Substitutions in a minibinder against a ketosteroid isomerase-related protein

The target is a ketosteroid isomerase-related protein from Paenibacillus.

Target sequence: MNQNELQERRIETAINYFRYVDNGDPTLVSLFEDDATLYFPKLGLANGKAEIGLIAQGFGSEIIEIIHDIENFNIMPSGDFVIIEGQVKGVTHSGGAFPDNVFSQGRFCNVFEFNGEFIKRLHIYEDPDFNSADIPRVEWAKKVHDSIAQHRAVQKQED

Starting binder sequence: SSSAELAIKLLYKFFLEYVKKVIENVDDDGKRKRMIKKITRNFFQFALIILEDDERRRRRRRRRR

Predicted starting complex, target first:
């Protein structure tokens, strides 16, 4: 298999990961090699298919609906990596619809590392606080956010 | 193996919590039944994945001996 063909298959595997996630489909675990690692903030680092399956099941128990905006992904293949930035929306049991589009905007970055066609390592950089419940605890961030929003509103009126 | 057994126990714990949430929060009987059916199918699929992974790991350990 040439490198262009392998890269295309790796990109398709990365996209299929999101399709399986959106369908709540445990087949996602089959995309990983036996000793693969997965990281998700607050859930931690999973080692091997058993722990990846545990994370997937635990995540699924909180998520009622999830939809990744696959058509608008920024896909960045490089060597054995496929890096994907994008947006996600959904509904949680505990917090309702997300993102709120005020403090949370459903942005994520997934760093896939491959061995052949299989995922060797997946690190997910996404705020696990889907509904911005933490804002009362991070007043400094709220102040910055609100200042930017105020500037933008004034600037738009001047245009 | 004992690690596989633990993983299945933890998976079952999450499964029971999910079923409980659906029973408590989904009012429509039809939707509730469909959700529980899917959750149950997914539990068995994850359990199979864990068991197949454990068998492959045991085979690798035997070859190293």
């Amino acid at each position: 298999m040439n490198q262009n063909e392998l890269q295309e298959r790796r990109i398709e595997t990365a996209i299929n990961y999101f399709r399986y996630v959106d369908n709540g489909d445990p087949t996602l675990v089959s995309l990983f090699e036996d000793d693969a690692t997965l990281y998700f903030p607050k859930l931690g680092l999973a080692n091997g298919k058993a722990e990846i399956g545990l994370i997937a099941q635990g995540f699924g128990s909180e998520i009622i609906e999830i939809i990744h905006d696959i058509e608008n992904f920024n896909i960045m293949p490089s060597g054995d990596f496929v890096i994907i930035e994008g947006q996600v929306k959904g509904v949680t049991h505990s917090g309702g619809a997300f993102p709120d589009n005020v403090f949370s905007q459903g942005r994520f970055c997934n760093v896939f590392e491959f061995n052949g066609e299989f995922i060797k390592r997946l690190h997910i950089y996404e705020d696990p606080d889907f509904n911005s419940a933490d804002i009362p605890r991070v007043e400094w961030a709220k102040k910055v956010h609100d200042s930017i929003a105020q500037h933008r509103a004034v600037q738009k009126q001047e245009d | 193996s004992s690690s596989a057994e633990l993983a299945i126990k933890l998976l079952y714990k999450f499964f029971l919590e999910y079923v409980k949430k659906v029973i408590e929060n989904v009012d429509d009987d039809g939707k509730r039944k469909r959700m529980i059916k899917k959750i149950t199918r997914n539990f068995f699929q994850f359990a199979l994945i864990i068991l197949e992974d454990d068998e492959r790991r045991r085979r690798r350990r035997r070859r190293r001996r």

All structures and binding effects here are computed rather than measured, and may be mistaken.

1. The starting binder, the first incumbent, has no reliable modelled position on the target, so its contacts are unknown. What happens on changing its Lys21 to His in helix 1 and Ile50 to Leu in helix 2? Result: Computed binding goes down. The mutant cannot be placed reliably either, so no contacts explain the loss, and the incumbent stays.

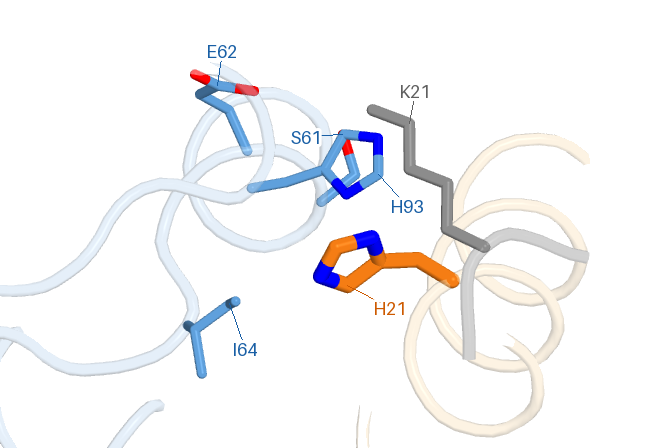
Binder Lys21 to His near target Ser61, Glu62, Ile64 and His93, with the old side chain gray, the new one orange and target residues blue. In every panel, a dashed line is a polar contact in that particular model; a bond that most other predictions lack is treated as absent in the text.

2. Binder Ile49 and Asp53 lie in helix 2, with no assignable partners. How do Ile49 to Val and Asp53 to Glu fare together? Result: The mutant comes out behind in the prediction and is dropped. Both substitutions preserve chemical character while changing size, but without a dependable pose the cause remains unknown.

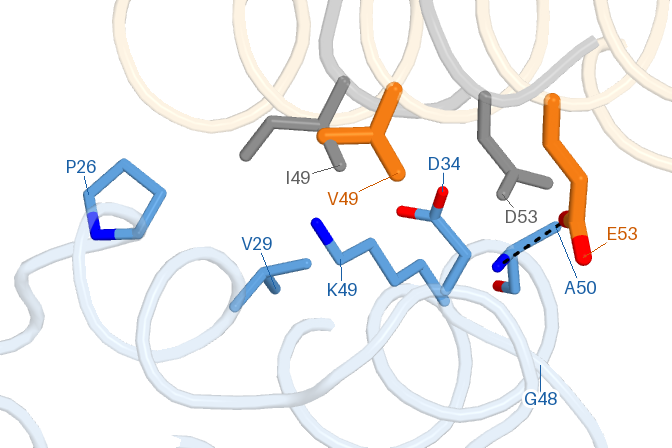
Binder Ile49 to Val and Asp53 to Glu, with target Pro26, Val29, Asp34, Lys49 and Ala50.

3. What follows from Phe46 to Asn, at another position in the binder's helix 2 whose contacts are undefined? Result: The substitution is computed to be unfavorable, and Phe46 stays. Trading an aromatic ring for a small amide may remove useful hydrophobic surface, though the binder's placement is too uncertain to show this.

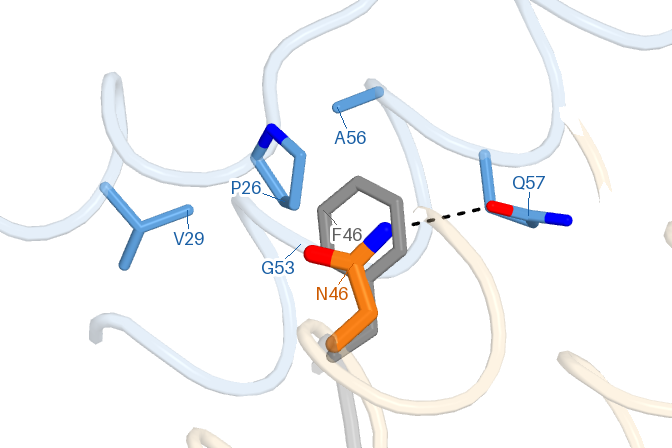
Binder Phe46 to Asn, with target Pro26, Val29, Gly53, Ala56 and Gln57.

4. Binder Leu11, in helix 1, likewise has no known partner. What does Leu11 to Gly do? Result: Computed binding goes up sharply, and this mutant becomes the incumbent. The binder now takes a defined position, with Gly11 just grazing target Leu54 and Gln57. Glycine usually costs a helix some stability, so the likely benefit is room: leucine may have kept the binder from settling against the target helix.

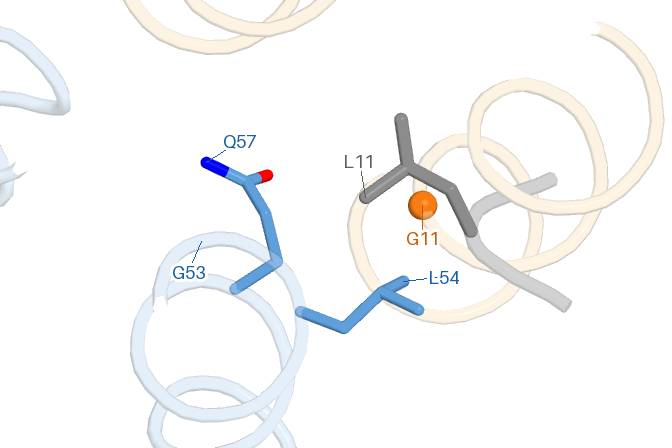
Binder Leu11 to Gly, with target Gly53, Leu54 and Gln57.

5. In helix 1, binder Tyr18 rests against target Gly60 and Ile64 and hydrogen-bonds to the Ile64 backbone, while binder Val22 brushes that same isoleucine. What comes of Tyr18 to Phe with Val22 to Ala? Result: The pair is predicted to destabilize the complex greatly and is discarded. Phe18 lies against target Gly60 and Ser61 without the hydrogen bond, and Ala22 has no lasting contact. Binder Asn25, Lys31 and Met35 lose their contacts with target His93, Glu65 and Ile64, respectively, while binder Lys38 and Gln45 gain hydrogen bonds to the target's Asn23 backbone and Thr27. The tyrosine hydroxyl may anchor this end of the interface, but its loss cannot be separated from the change at position 22.

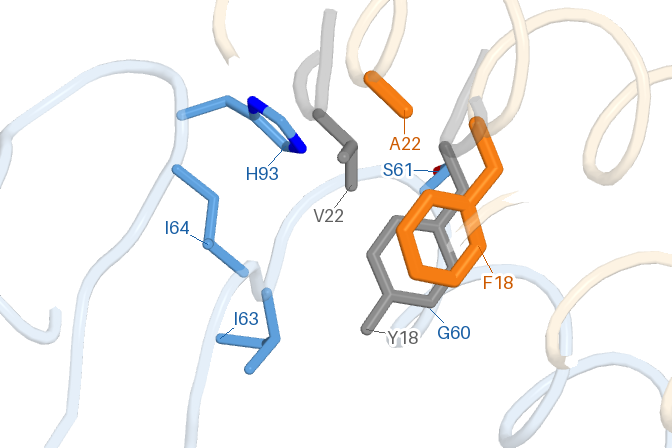
Binder Tyr18 to Phe and Val22 to Ala, with target Gly60, Ser61, Ile63, Ile64 and His93.

6. Binder Gln45, in helix 2, leans on target Pro26. Does Gln45 to Lys help or hurt? Result: It is predicted to stabilize the complex and joins Gly11 in the incumbent. Lys45 keeps the proline contact and adds a salt bridge to target Asp25, while binder Asn25 gains contact with target Ile64. Lysine probably suits this spot because its hydrocarbon stem can cover the proline while its charged tip reaches the aspartate.

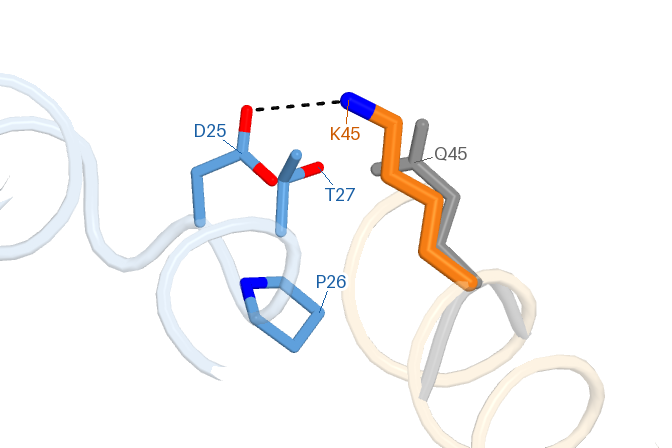
Binder Gln45 to Lys, with target Asp25, Pro26 and Thr27.

7. Binder Glu17, in helix 1, touches target Ser61 and hydrogen-bonds to it. What is the effect of Glu17 to Asn? Result: Computed binding is about the same, and the incumbent is retained. The shorter Asn17 scarcely reaches the serine, while binder Phe14 gains contact with target Leu54. Either the hydrogen bond is worth little or the new packing offsets its loss.

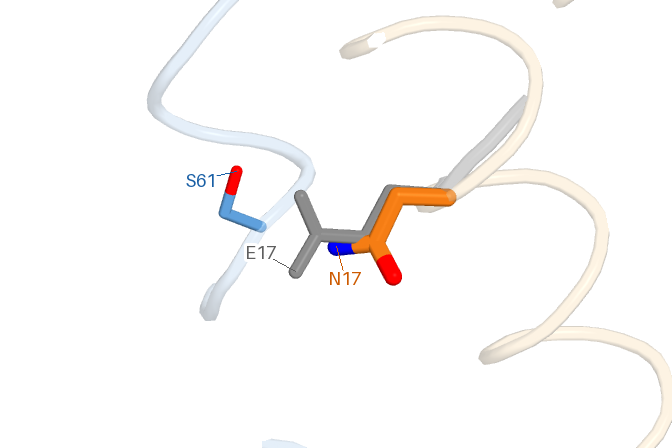
Binder Glu17 to Asn, with target Ser61.

8. Binder Gly11 skims target Leu54 and Gln57, and binder Ile50 sits against target Ala50. How does a mutant with Gly11 to Val and Ile50 to Val compare? Result: It comes out far behind in the prediction and is not kept. Val50 still meets target Ala50, and Val11 presses on target Leu54 and Gln57, but binder Phe14 loses target Gln57, binder Phe46 loses target Leu54, and binder Glu17 loses its hydrogen bond. Given the earlier result with leucine, bulk at position 11 probably props the helices apart, although Val50 may contribute.

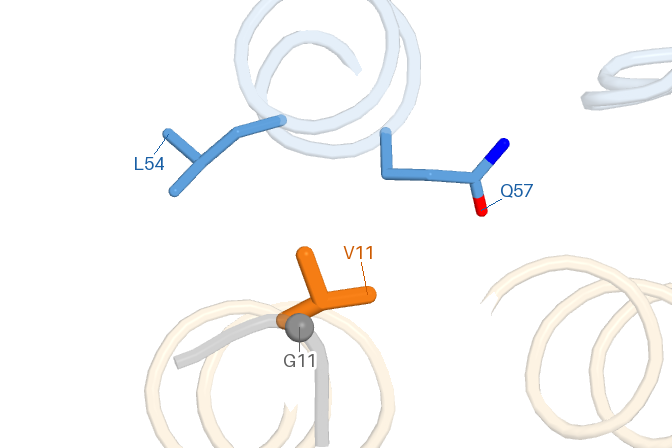
Binder Gly11 to Val, with target Leu54 and Gln57.

9. Binder Asn25, late in helix 1, contacts target Ile64 and His93. What does Asn25 to Thr bring? Result: The substitution is computed to be roughly neutral and is not adopted. Thr25 makes only glancing contact with those residues, which suggests that close packing here contributes little.

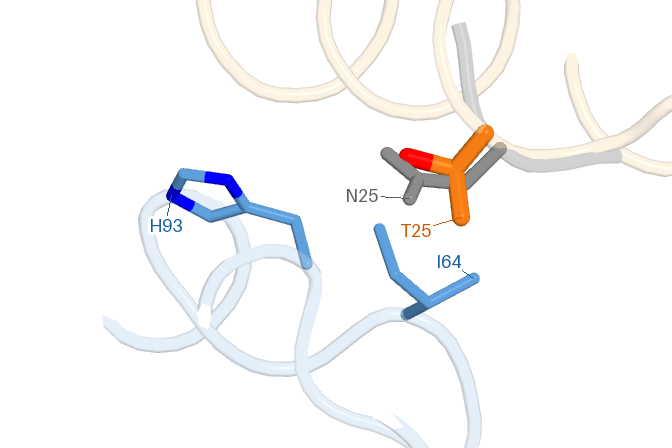
Binder Asn25 to Thr, with target Ile64 and His93.

10. Binder Glu17 hydrogen-bonds to target Ser61, while binder Arg56, in helix 2, forms a salt bridge with target Asp34 and lies near the positive target Lys49. What happens with Glu17 to Tyr and Arg56 to Glu? Result: Computed binding goes down, so the incumbent stands. Tyr17 touches the serine without a hydrogen bond, and Glu56 puts a negative charge beside target Asp34. Turning attraction into repulsion is the likelier cause, since position 17 tolerates asparagine, but neither substitution is tested alone.

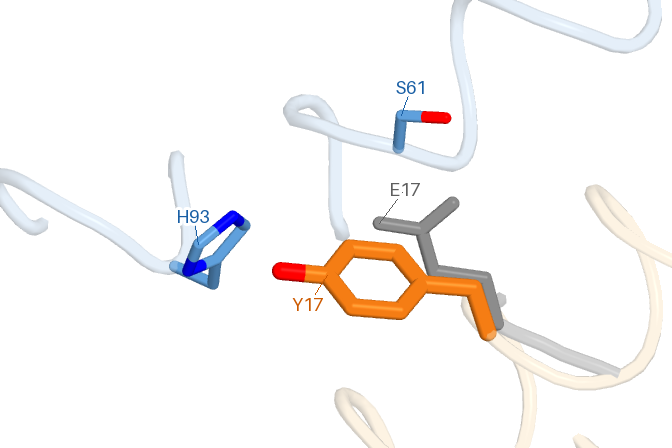
Binder Glu17 to Tyr, with target Ser61 and His93.

11. Binder Phe14, in helix 1, lies over target Gln57 and Gly58. How does Phe14 to Glu fare? Result: It is computed to be strongly unfavorable and is rejected. The binder no longer has a dependable position on the target. A glycine in a helix leaves a shallow patch that a ring can cover, and a charged side chain that prefers water is probably a poor replacement.

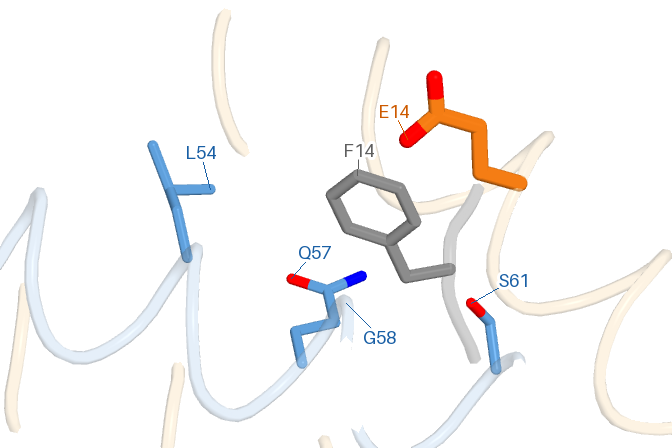
Binder Phe14 to Glu, with target Leu54, Gln57, Gly58 and Ser61.

12. Binder Lys45 pairs with target Asp25 and rests on target Pro26. What follows from Lys45 to His? Result: The substitution is predicted to destabilize the complex, and lysine stays. His45 contacts target Pro26 and Thr27 but makes no salt bridge, and binder Glu17 loses its hydrogen bond. Histidine is shorter and mostly uncharged, so this result, like the comparison with glutamine, points to the value of a positive charge here.

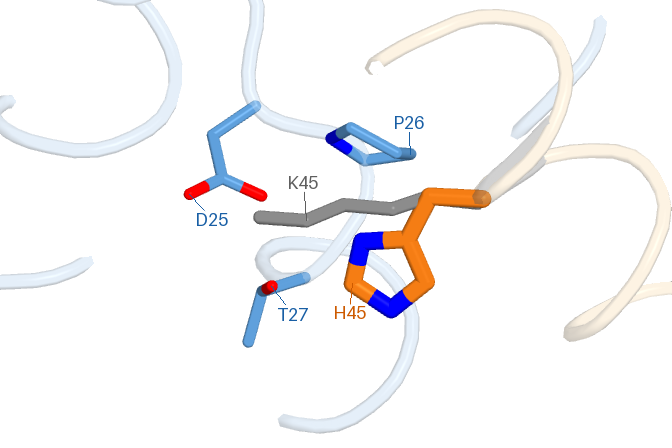
Binder Lys45 to His, with target Asp25, Pro26 and Thr27.

13. Binder Phe14 covers target Gln57 and Gly58, and binder Arg56 pairs with target Asp34. What do Phe14 to Val and Arg56 to Lys do together? Result: Computed binding goes down steeply, and neither is carried forward. Lys56 preserves the salt bridge, whereas Val14 reaches only target Gln57. Binder Glu17 and Tyr18 lose their hydrogen bonds and binder Asn25 leaves target Ile64, though binder Lys38 gains a hydrogen bond to the target's Asn23 backbone. Valine is the more plausible cause, suggesting that position 14 needs breadth as well as hydrophobicity, but a role for Lys56 is not excluded.

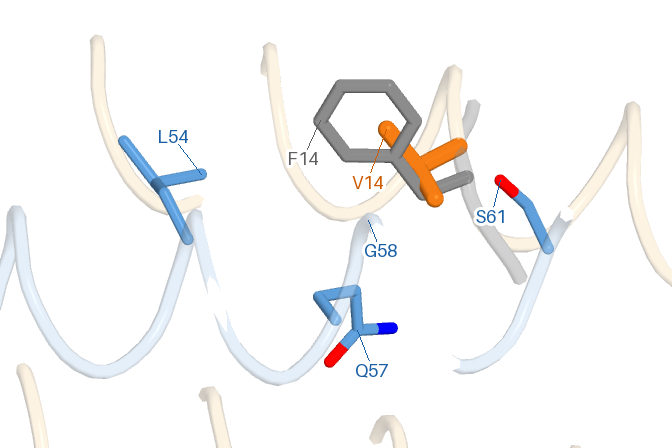
Binder Phe14 to Val, with target Leu54, Gln57, Gly58 and Ser61.

14. Binder Lys31, early in helix 2, forms a salt bridge with Glu65 on a target strand. What is the effect of Lys31 to Asn? Result: The mutant comes out behind in the prediction and is set aside. Asn31 finds no steady partner, binder Met35 and Asn25 lose target Ile64 and His93, respectively, and binder Glu17 loses its hydrogen bond. The long, charged lysine probably tethers this end of the binder and supports the nearby packing.

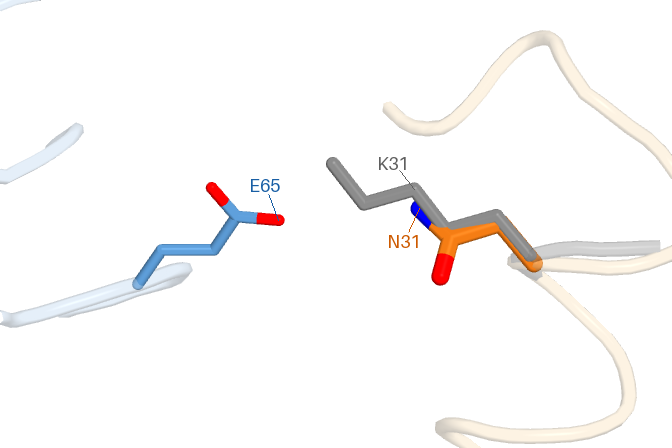
Binder Lys31 to Asn, with target Glu65.

15. Binder Asn42, in helix 2, hydrogen-bonds to the backbone of target Asn23 and Gly24 and touches target Pro26. How does Asn42 to His compare? Result: It is computed to be unfavorable, so asparagine remains. His42 lies against target Gly24, Asp25 and Pro26 and keeps the bond to Gly24, but loses that to Asn23. Binder Tyr18 shifts its backbone hydrogen bond from target Ile64 to Ile63, binder Lys21 gains a salt bridge with target Glu62, and binder Glu17 and Asn25 lose interactions. The larger ring seems to fit the target backbone less well and to displace the binder.

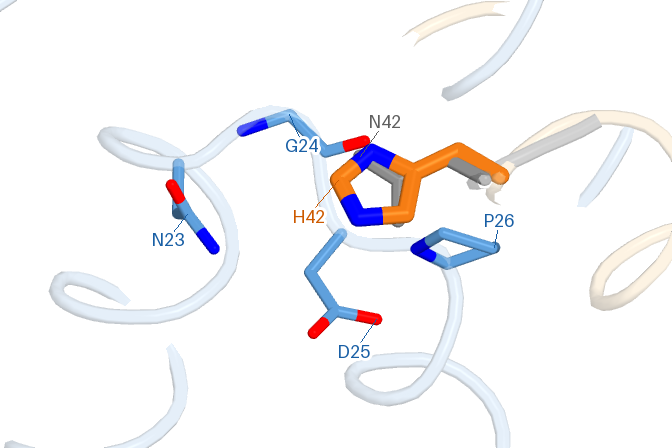
Binder Asn42 to His, with target Asn23, Gly24, Asp25 and Pro26.

16. The incumbent's Glu17 both touches and hydrogen-bonds to target Ser61. What comes of Glu17 to Asp? Result: Computed binding is essentially unchanged, and the incumbent stays. Asp17 keeps the same interactions with the serine, while binder Asn25 loses contact with target His93. As with asparagine, a shorter side chain appears to be tolerated here.

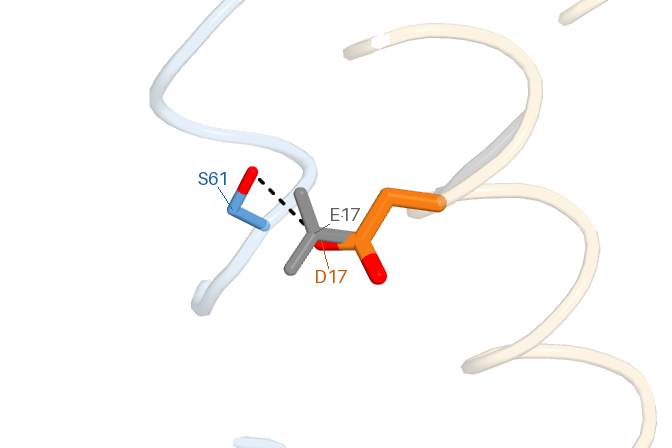
Binder Glu17 to Asp, with target Ser61.

17. In helix 1, binder Ala7 grazes target Leu54, and binder Lys21 rests against target His93. What happens with Ala7 to Thr and Lys21 to Ser? Result: The mutant comes out ahead in the prediction and becomes the incumbent. Thr7 lightly touches target Ala50 and Leu54, and Ser21 brushes target Ile64 and His93. Binder Phe14 gains packing against target Leu54, while binder Glu17 loses its hydrogen bond and binder Asn25 loses target His93. Helix 1 may sit a little better, but the contacts do not clearly explain the gain, and neither substitution can be credited alone.

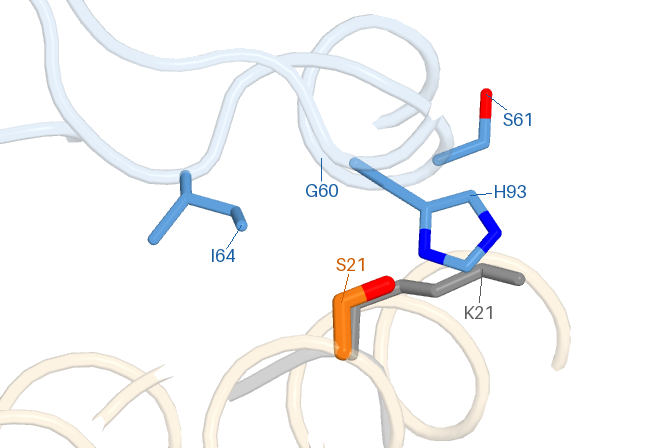
Binder Lys21 to Ser, with target Gly60, Ser61, Ile64 and His93.

The best design overall carries Ala7 to Thr, Leu11 to Gly, Lys21 to Ser and Gln45 to Lys. It has a well-defined modelled interface and comes out far ahead of the start in the prediction.

Final binder sequence: SSSAELTIKLGYKFFLEYVKSVIENVDDDGKRKRMIKKITRNFFKFALIILEDDERRRRRRRRRR

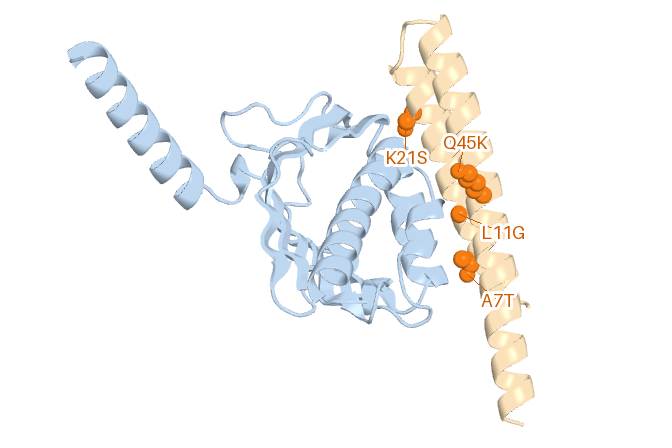
The whole final complex, with the target pale blue, the binder pale orange and the side chains that differ from the start as orange spheres.

Along the binder's helix 1, the predictions favor a close fit to the target helix bearing Leu54, Gln57 and Gly58. That means glycine at binder position 11, apparently for clearance, and a broad aromatic side chain at 14. Binder Tyr18, which hydrogen-bonds to the target's Ile64 backbone, is best kept along with Val22. Binder Thr7 and Ser21 are favored as a pair, while position 17 accepts Glu, Asp or Asn and position 25 accepts Asn or Thr.

Along helix 2, the predictions favor lysines at binder positions 31 and 45, facing target Glu65 and Asp25, and a compact amide at 42 for the backbone of target Asn23 and Gly24. In the final model, binder Phe46 nestles among target Pro26, Gly53, Leu54 and Gln57, and binder Ile49 and Ile50 extend the hydrophobic contact to target Val29 and Ala50. Binder Arg56, Arg57 and Arg60 form salt bridges with the target's acidic loop at Asp34 and Asp35, although positions 57 and 60 are untested.

The predictions argue against bulk at binder position 11, an acidic side chain at 14, histidine at 42, a small polar residue at 46, and loss of the positive charge at 31 or 45. On the less certain evidence of paired substitutions, they also disfavor valine at 14, removal of the hydroxyl at 18 and a negative charge at 56.